The target is a DUF2384 domain-containing protein from Pseudomonadota.

Target sequence: MTSTVKKAPSPVKLPGGGPVSASRAAAAPALVVLTDFGEMYRSTPTRRVELIRQGVRAVELKDMVRLMDTSQDRVYKVLRLSPATVNRKASRDEALSSEDSERVVGMSKLIGQVQTMVEQSGDPGGFDAAKWLAHWIEEPLPALGGACPADYMDTMEGIKLVSNVLSTMQSGAYV

Starting minibinder sequence: MTIEELYEKAMEEAKGNPMKAFTVEFYYRYYKSLEASGDEDAEKLKEAIYRFMEKQYEKLKEENQ

Computed backbone of the complex, before any changes:
Amino acid sequence: MTSTVKKAPSPVKLPGGGPVSASRAAAAPALVVLTDFGEMYRSTPTRRVELIRQGVRAVELKDMVRLMDTSQDRVYKVLRLSPATVNRKASRDEALSSEDSERVVGMSKLIGQVQTMVEQSGDPGGFDAAKWLAHWIEEPLPALGGACPADYMDTMEGIKLVSNVLSTMQSGAYV
Amino acid sequence: MTIEELYEKAMEEAKGNPMKAFTVEFYYRYYKSLEASGDEDAEKLKEAIYRFMEKQYEKLKEENQ
Repeated sequence: MTSTVKKAPSPVKLPGGGPVSASRAAAAPALVVLTDFGEMYRSTPTRRVELIRQGVRAVELKDMVRLMDTSQDRVYKVLRLSPATVNRKASRDEALSSEDSERVVGMSKLIGQVQTMVEQSGDPGGFDAAKWLAHWIEEPLPALGGACPADYMDTMEGIKLVSNVLSTMQSGAYV
Repeated sequence: MTIEELYEKAMEEAKGNPMKAFTVEFYYRYYKSLEASGDEDAEKLKEAIYRFMEKQYEKLKEENQ
């Protein structure tokens, strides 16, 4: 709880609305919550590294998959995660390894990137970035020669490639 | 038909479905950003995006029957 956090922007309210003490918003910054996709995307690399090093809690990964409204086994395959390991760690509220956490954070950040794009485009309401990304990564993508984004997300370089494809739409300072 | 005409047709079919509307908008903006770049190497990609949008438009029409 060092004073290294610069004046953090006032992010959109955390998704999920958990029982976190909102009346104590001035408290020292907690780790980025995996399902706070906007904050994940907009946070500093240092903040994301802190979460990765501590390890994402397996129960939070399950929460993210639930929000994506897709198959657990499919997401685990996409991110090269062992279902047995995830399930065991979730039942014991344990954290994923740093290596696994890095890819999980990467997916959360991609969802946040999409969410931010929609917000900057004048959000029409009713859009769900997690569900959209879950579907979109399974679509053949022209920029990838017809491969799906999902085929690349088992590595951090592949996740960066997918992020770059999304960024092409944001080539201006706004949308 | 032009990319703009295709966009308008696909967006009309996606009306009322924010997820589909964003998908159409995403690929249209992708095409336009490549067009604006003036990069000759982007022509194959623009054509591939056009064909992808045609497929999206056809899928939307079928879903709306």

None of these binders has been made or assayed, so all structures and binding effects are predictions.

The starting sequence serves as the baseline, and the first design gives it Y27->F in helix 2. Binder Y27 hydrogen-bonds to target W136 and rests against target L141. Predicted binding is weaker, and the mutation is dropped. The variant has no reliable placement on the target. Since phenylalanine lacks only the hydroxyl, the hydrogen bond probably helps hold the binder in position.

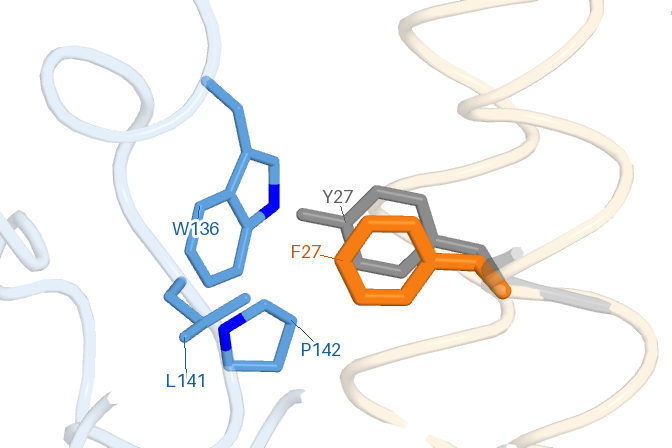
Y27->F overlaid on the baseline's pose, with the old side chain in gray, the new one in orange and target W136, L141 and P142 in blue. Here and below, any dashes link polar atoms that lie close in one sampled model; only those that persist from model to model count as bonds in the text.

K59->R changes a helix 3 lysine that only grazes target E139. Predicted binding is essentially unchanged, and the baseline stays. The arginine finds no lasting partner, and binder R29 loses its contact with target M169. Position 59 seems too peripheral for an exchange of positive side chains to matter.

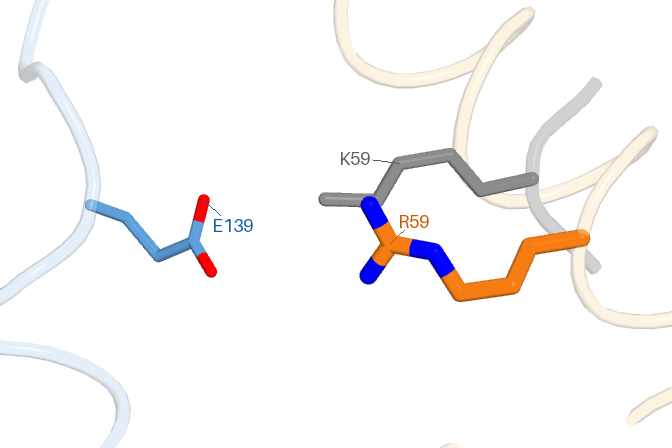
K59->R shown with target E139.

Y27->L replaces the binder tyrosine that meets target W136 and L141 with an aliphatic side chain. This design comes out behind in the prediction, so tyrosine remains. Its pose is too uncertain for contacts to be read. Leucine offers neither a ring nor a hydroxyl, which suggests that hydrophobicity alone is not enough here.

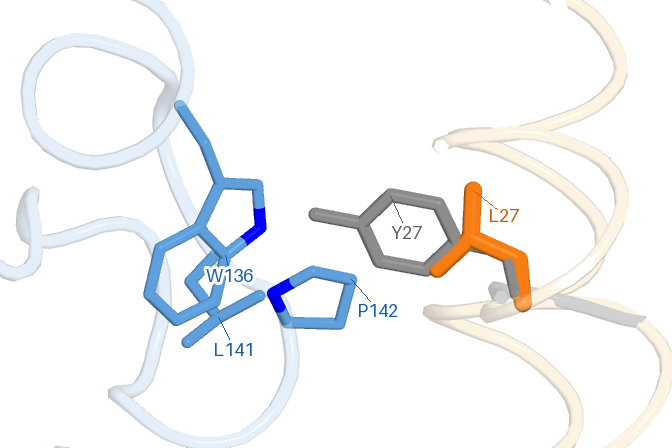
Y27->L overlaid on the baseline's pose, with target W136, L141 and P142.

One turn earlier in helix 2, T23->I alters a threonine that hydrogen-bonds to target W132. The calculation disfavors the mutation, and it is set aside. No dependable bound arrangement emerges. Isoleucine keeps threonine's branched shape but is larger and nonpolar, so the likely cost is the missing hydrogen bond, perhaps with some crowding.

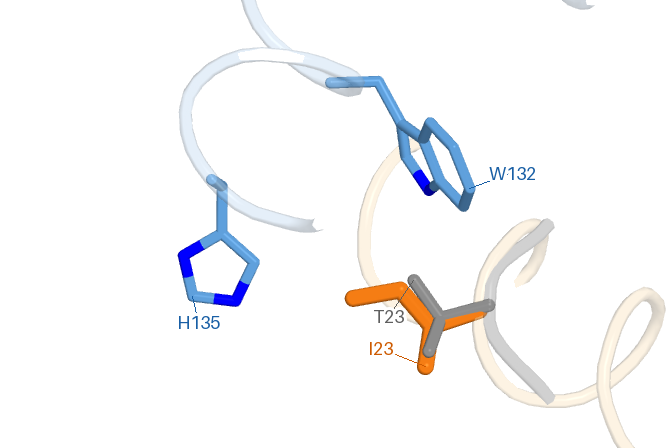
T23->I shown with target W132 and H135.

The next design combines L45->D and F52->I in helix 3. Binder L45 lies against target P142 and A143, and binder F52 also meets that loop proline. Predicted binding is much stronger, and the pair enters the baseline. The aspartate still touches P142, the isoleucine only brushes it, and binder Y30 loses its packing with target A143. Less bulk beside the loop may let the binder sit better, but this design cannot separate the two mutations.

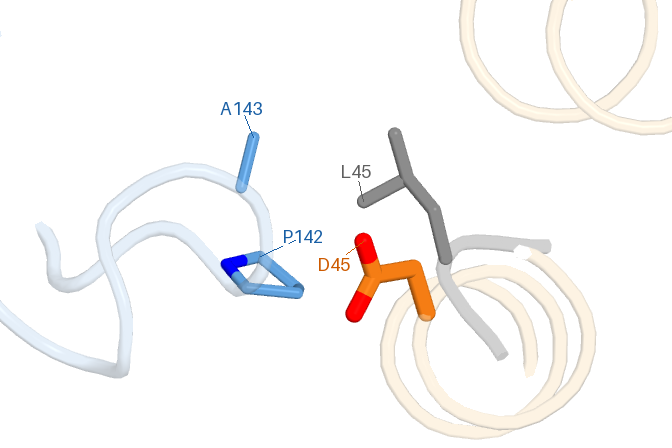
L45->D shown with target P142 and A143.

S33->T adds a methyl group to a helix 2 serine that touches target G172. The prediction puts it about level with the baseline, which keeps serine. The threonine contacts target T168 instead, while binder R29 picks up target A173. This edge of the interface appears to accept either small polar residue.

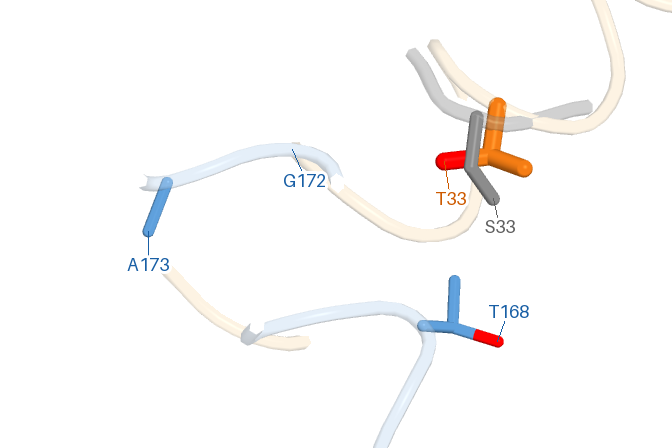
S33->T shown with target T168, G172 and A173.

In helix 3, A48->I enlarges an alanine that sits against target P142. The design is predicted to bind far more weakly and is discarded. Isoleucine touches the same proline and gains no other partner, so the contacts alone do not explain the drop. One possibility is that alanine allows a close approach to the loop that a branched side chain obstructs.

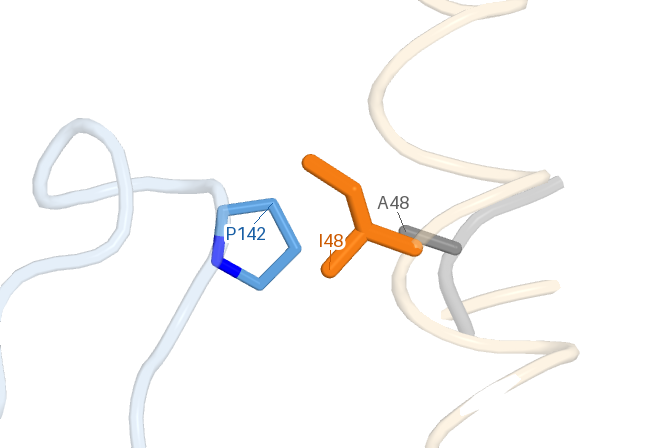
A48->I shown with target P142.

M19->N changes a helix 2 methionine in contact with target F127, D128, K131 and W132. Predicted binding is improved, and N19 joins D45 and I52 in the baseline. The asparagine gives up K131, keeps the other partners and hydrogen-bonds to the backbone of D128. Elsewhere, binder F26 gains target M117, and target M169 trades binder F22, E25 and R29 for binder Y30. A short amide suits exposed loop backbone, so the new hydrogen bond is a plausible source of the gain, though the shifted packing may contribute.

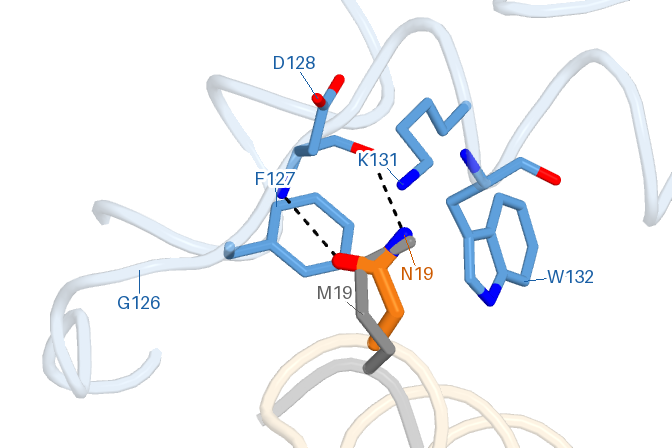
M19->N shown with target G126, F127, D128, K131 and W132.

D45->M swaps the helix 3 aspartate beside target P142 for a longer, uncharged side chain. Predicted binding hardly moves, and aspartate is retained. Methionine reaches target A143 as well as P142. Apparently neither that added contact nor the removal of charge counts for much here.

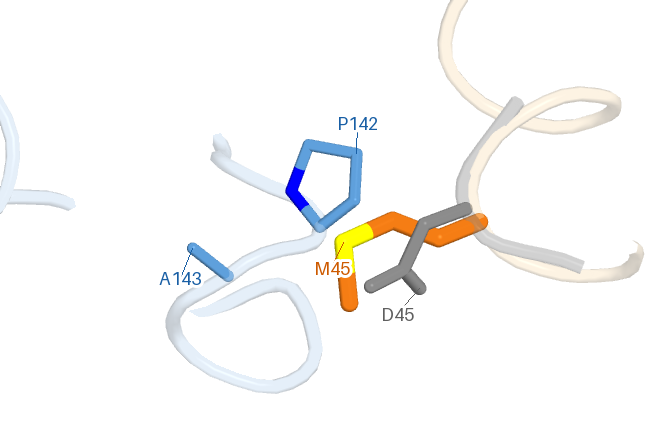
D45->M shown with target P142 and A143.

Another design pairs Y30->W in helix 2 with I49->Y in helix 3. In the baseline, binder Y30 hydrogen-bonds to the backbone of target A143 and touches target M169, while binder I49 rests on target P142. The calculation shows no clear preference, and neither mutation is kept. The tryptophan spreads across target A143, V165, T168 and M169, and the new tyrosine holds P142 while bonding to the A143 backbone. Binder F22 and R29 regain target M169, and binder F26 loses target M117. The hydrogen bond has in effect moved between helices, so gains and losses may cancel.

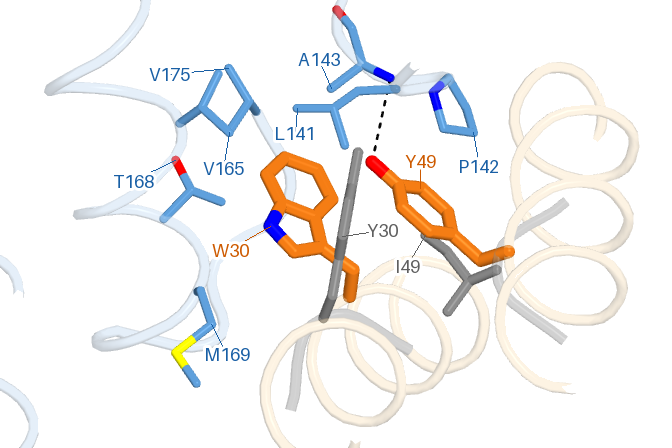
Y30->W and I49->Y shown with target L141, P142, A143, V165, T168, M169 and V175.

Y27->A and Y30->F together change neighbouring tyrosines on helix 2. The first bonds to target W136 and touches L141, and the second bonds to the target A143 backbone and touches M169. Predicted binding is greatly reduced, so both tyrosines stay. The modelled complex has no trustworthy pose. Losing both hydroxyls and a ring probably removes too much anchoring. Position 27 is already sensitive to milder mutations, but the share of each change here is unknown.

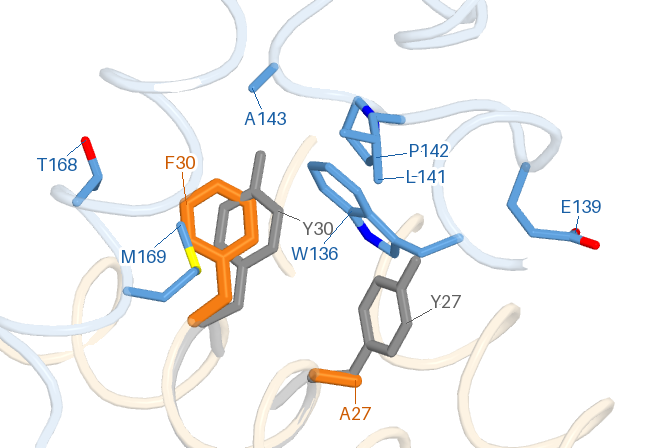
Y27->A and Y30->F overlaid on the baseline's pose, with target residues including W136, L141, A143 and M169.

F22->L alters a helix 2 phenylalanine nestled among target V114, M117, V118, F127 and W132. The design comes out far behind in the prediction and is not carried forward. Leucine keeps most of those partners, losing V114 and adding target M169. Binder N19 gains a backbone hydrogen bond with W132, while binder F26 leaves target M117, W132 and L166 for L141. The aromatic ring seems to fill this hydrophobic pocket in a way that also steadies the next turn of the helix.

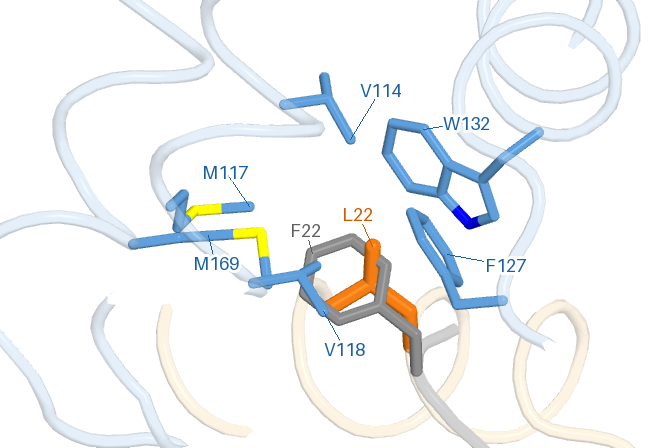
F22->L shown with target V114, M117, V118, F127, W132 and M169.

F26->L makes the same substitution one turn along, where the binder's ring touches target M117, W132, W136, L166 and M169. This design is predicted to bind more tightly and becomes the baseline. Leucine contacts target W132, M169 and Q170. Binder Y27 gains target M169 and binder S33 gains target G172, whereas binder F22 loses target V114 and binder Y30 loses its bond to target A143. A longer list of partners does not guarantee a better fit, and the smaller side chain may let helix 2 settle more comfortably against the target helix bearing M169.

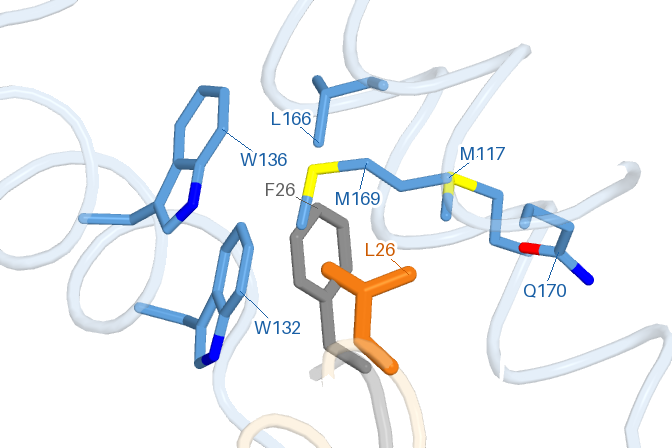
F26->L shown with target M117, W132, W136, L166, M169 and Q170.

D45->L puts the starting residue back in helix 3, in place of the aspartate touching target P142. Predicted binding is about the same, and the baseline keeps D45. Leucine meets target P142 and Y174, while binder Y27 loses target L141. This suggests that the earlier gain from L45->D with F52->I owes more to position 52, although the rest of the binder has changed in between.

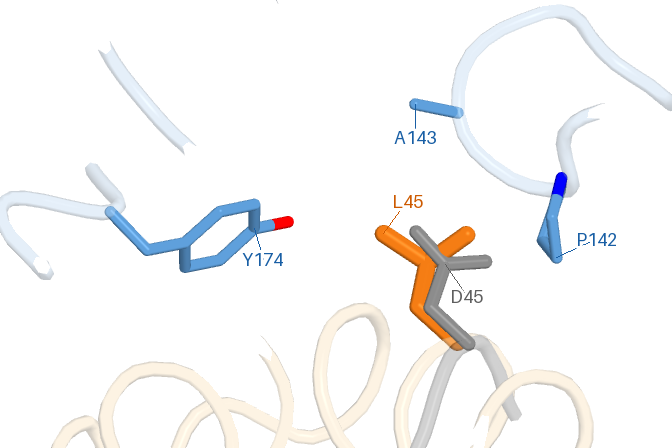
D45->L shown with target P142, A143 and Y174.

At the start of helix 2, P18->F replaces a proline lying against target loop residues G126 and F127. The mutation is strongly disfavored by the calculation, and proline stays. The binder can no longer be placed with any certainty. Proline is compact and well suited to the first turn of a helix, so phenylalanine may crowd the target loop, loosen the binder's local structure, or both.

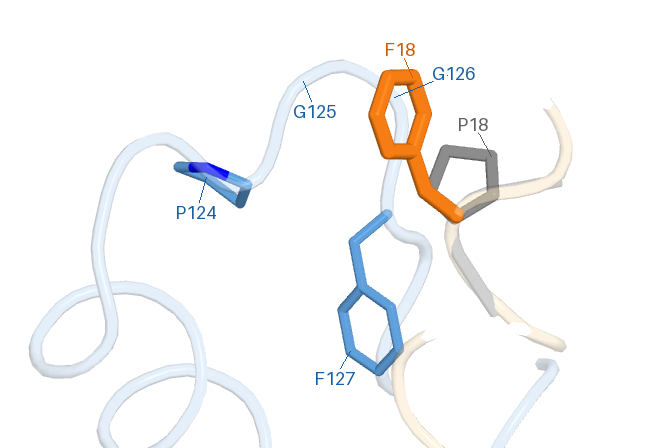
P18->F shown with target P124, G125, G126 and F127.

D45->I places a branched hydrophobic residue where the helix 3 aspartate meets target P142. The design comes out roughly even in the prediction, leaving the baseline as it is. Isoleucine makes only glancing contact with the proline. With aspartate, methionine, leucine and isoleucine all faring alike, this position appears to contribute little that is specific.

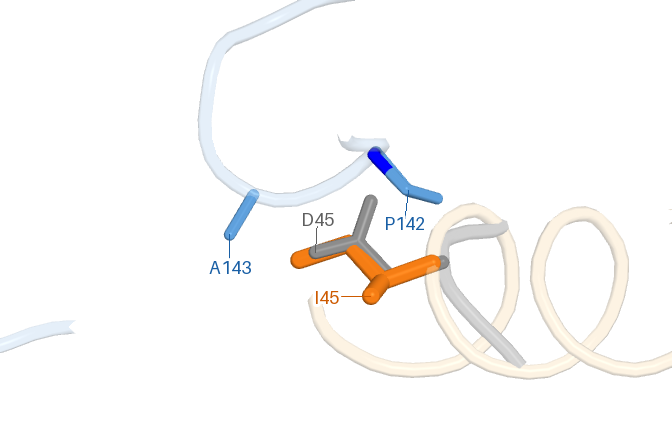
D45->I shown with target P142 and A143.

L26->T puts a shorter, polar side chain in place of the helix 2 leucine that contacts target W132, M169 and Q170. Predicted binding is much weaker, so leucine is kept. Threonine reaches only M169. Binder Y27 also loses its packing against target W136, and binder I52 loses target P142. Taken with F26->L, this points to a site that prefers a medium-sized hydrophobic residue, with phenylalanine somewhat bulky and threonine too small or too polar.

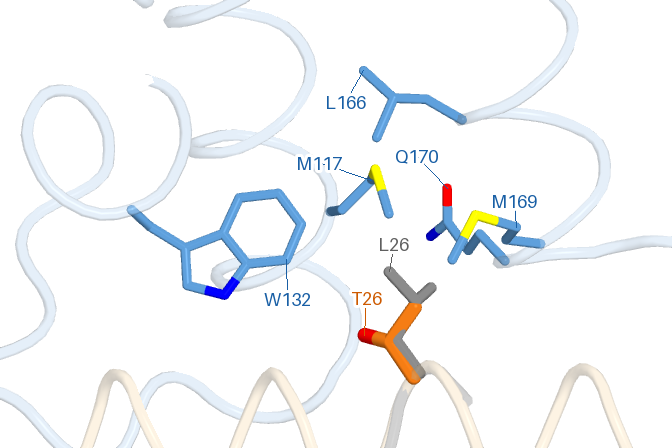
L26->T shown with target M117, W132, L166, M169 and Q170.

The best design overall carries M19->N, F26->L, L45->D and F52->I. Its predicted binding is far stronger than that of the starting sequence, and its interface is modelled with confidence.

Final sequence: MTIEELYEKAMEEAKGNPNKAFTVELYYRYYKSLEASGDEDAEKDKEAIYRIMEKQYEKLKEENQ

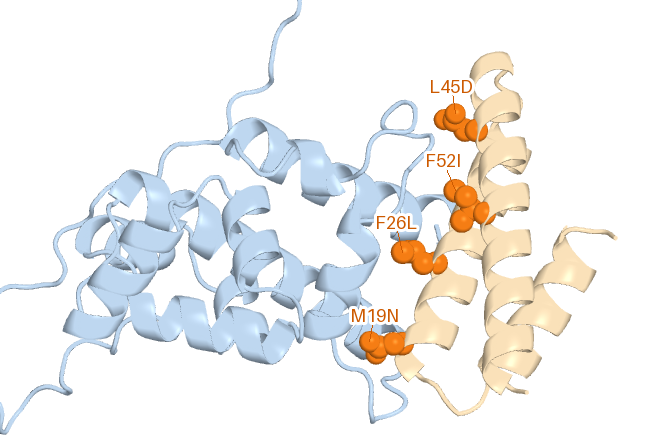
The whole final complex, with the target in pale blue, the binder in pale orange and the side chains that differ from the start as orange spheres.

Against this target, the predictions favor a binder whose helix 2 carries most of the interface, mixing well-fitted hydrophobic side chains with specific hydrogen bonds. They favor a compact proline at binder position 18 beside target G126 and F127, and an asparagine at 19 that bonds to the target D128 backbone. Phenylalanine is preferred at 22, among target M117, V118, F127 and W132, and a medium-sized leucine at 26, against target W132, M169 and Q170. Binder T23 and Y27 supply hydroxyls for target W132 and W136, respectively.

On helix 3, the predictions favor modest bulk around target P142, with alanine at binder position 48 and probably isoleucine rather than phenylalanine at 52. Position 45 accepts acidic or hydrophobic residues, 33 and 59 tolerate conservative changes, and 30 and 49 accept tryptophan and tyrosine as a pair. The changes to avoid, by these calculations, are adding bulk at binder positions 18 or 48, removing the hydroxyl at 23 or 27, giving up the ring at 22, and putting a small polar residue at 26.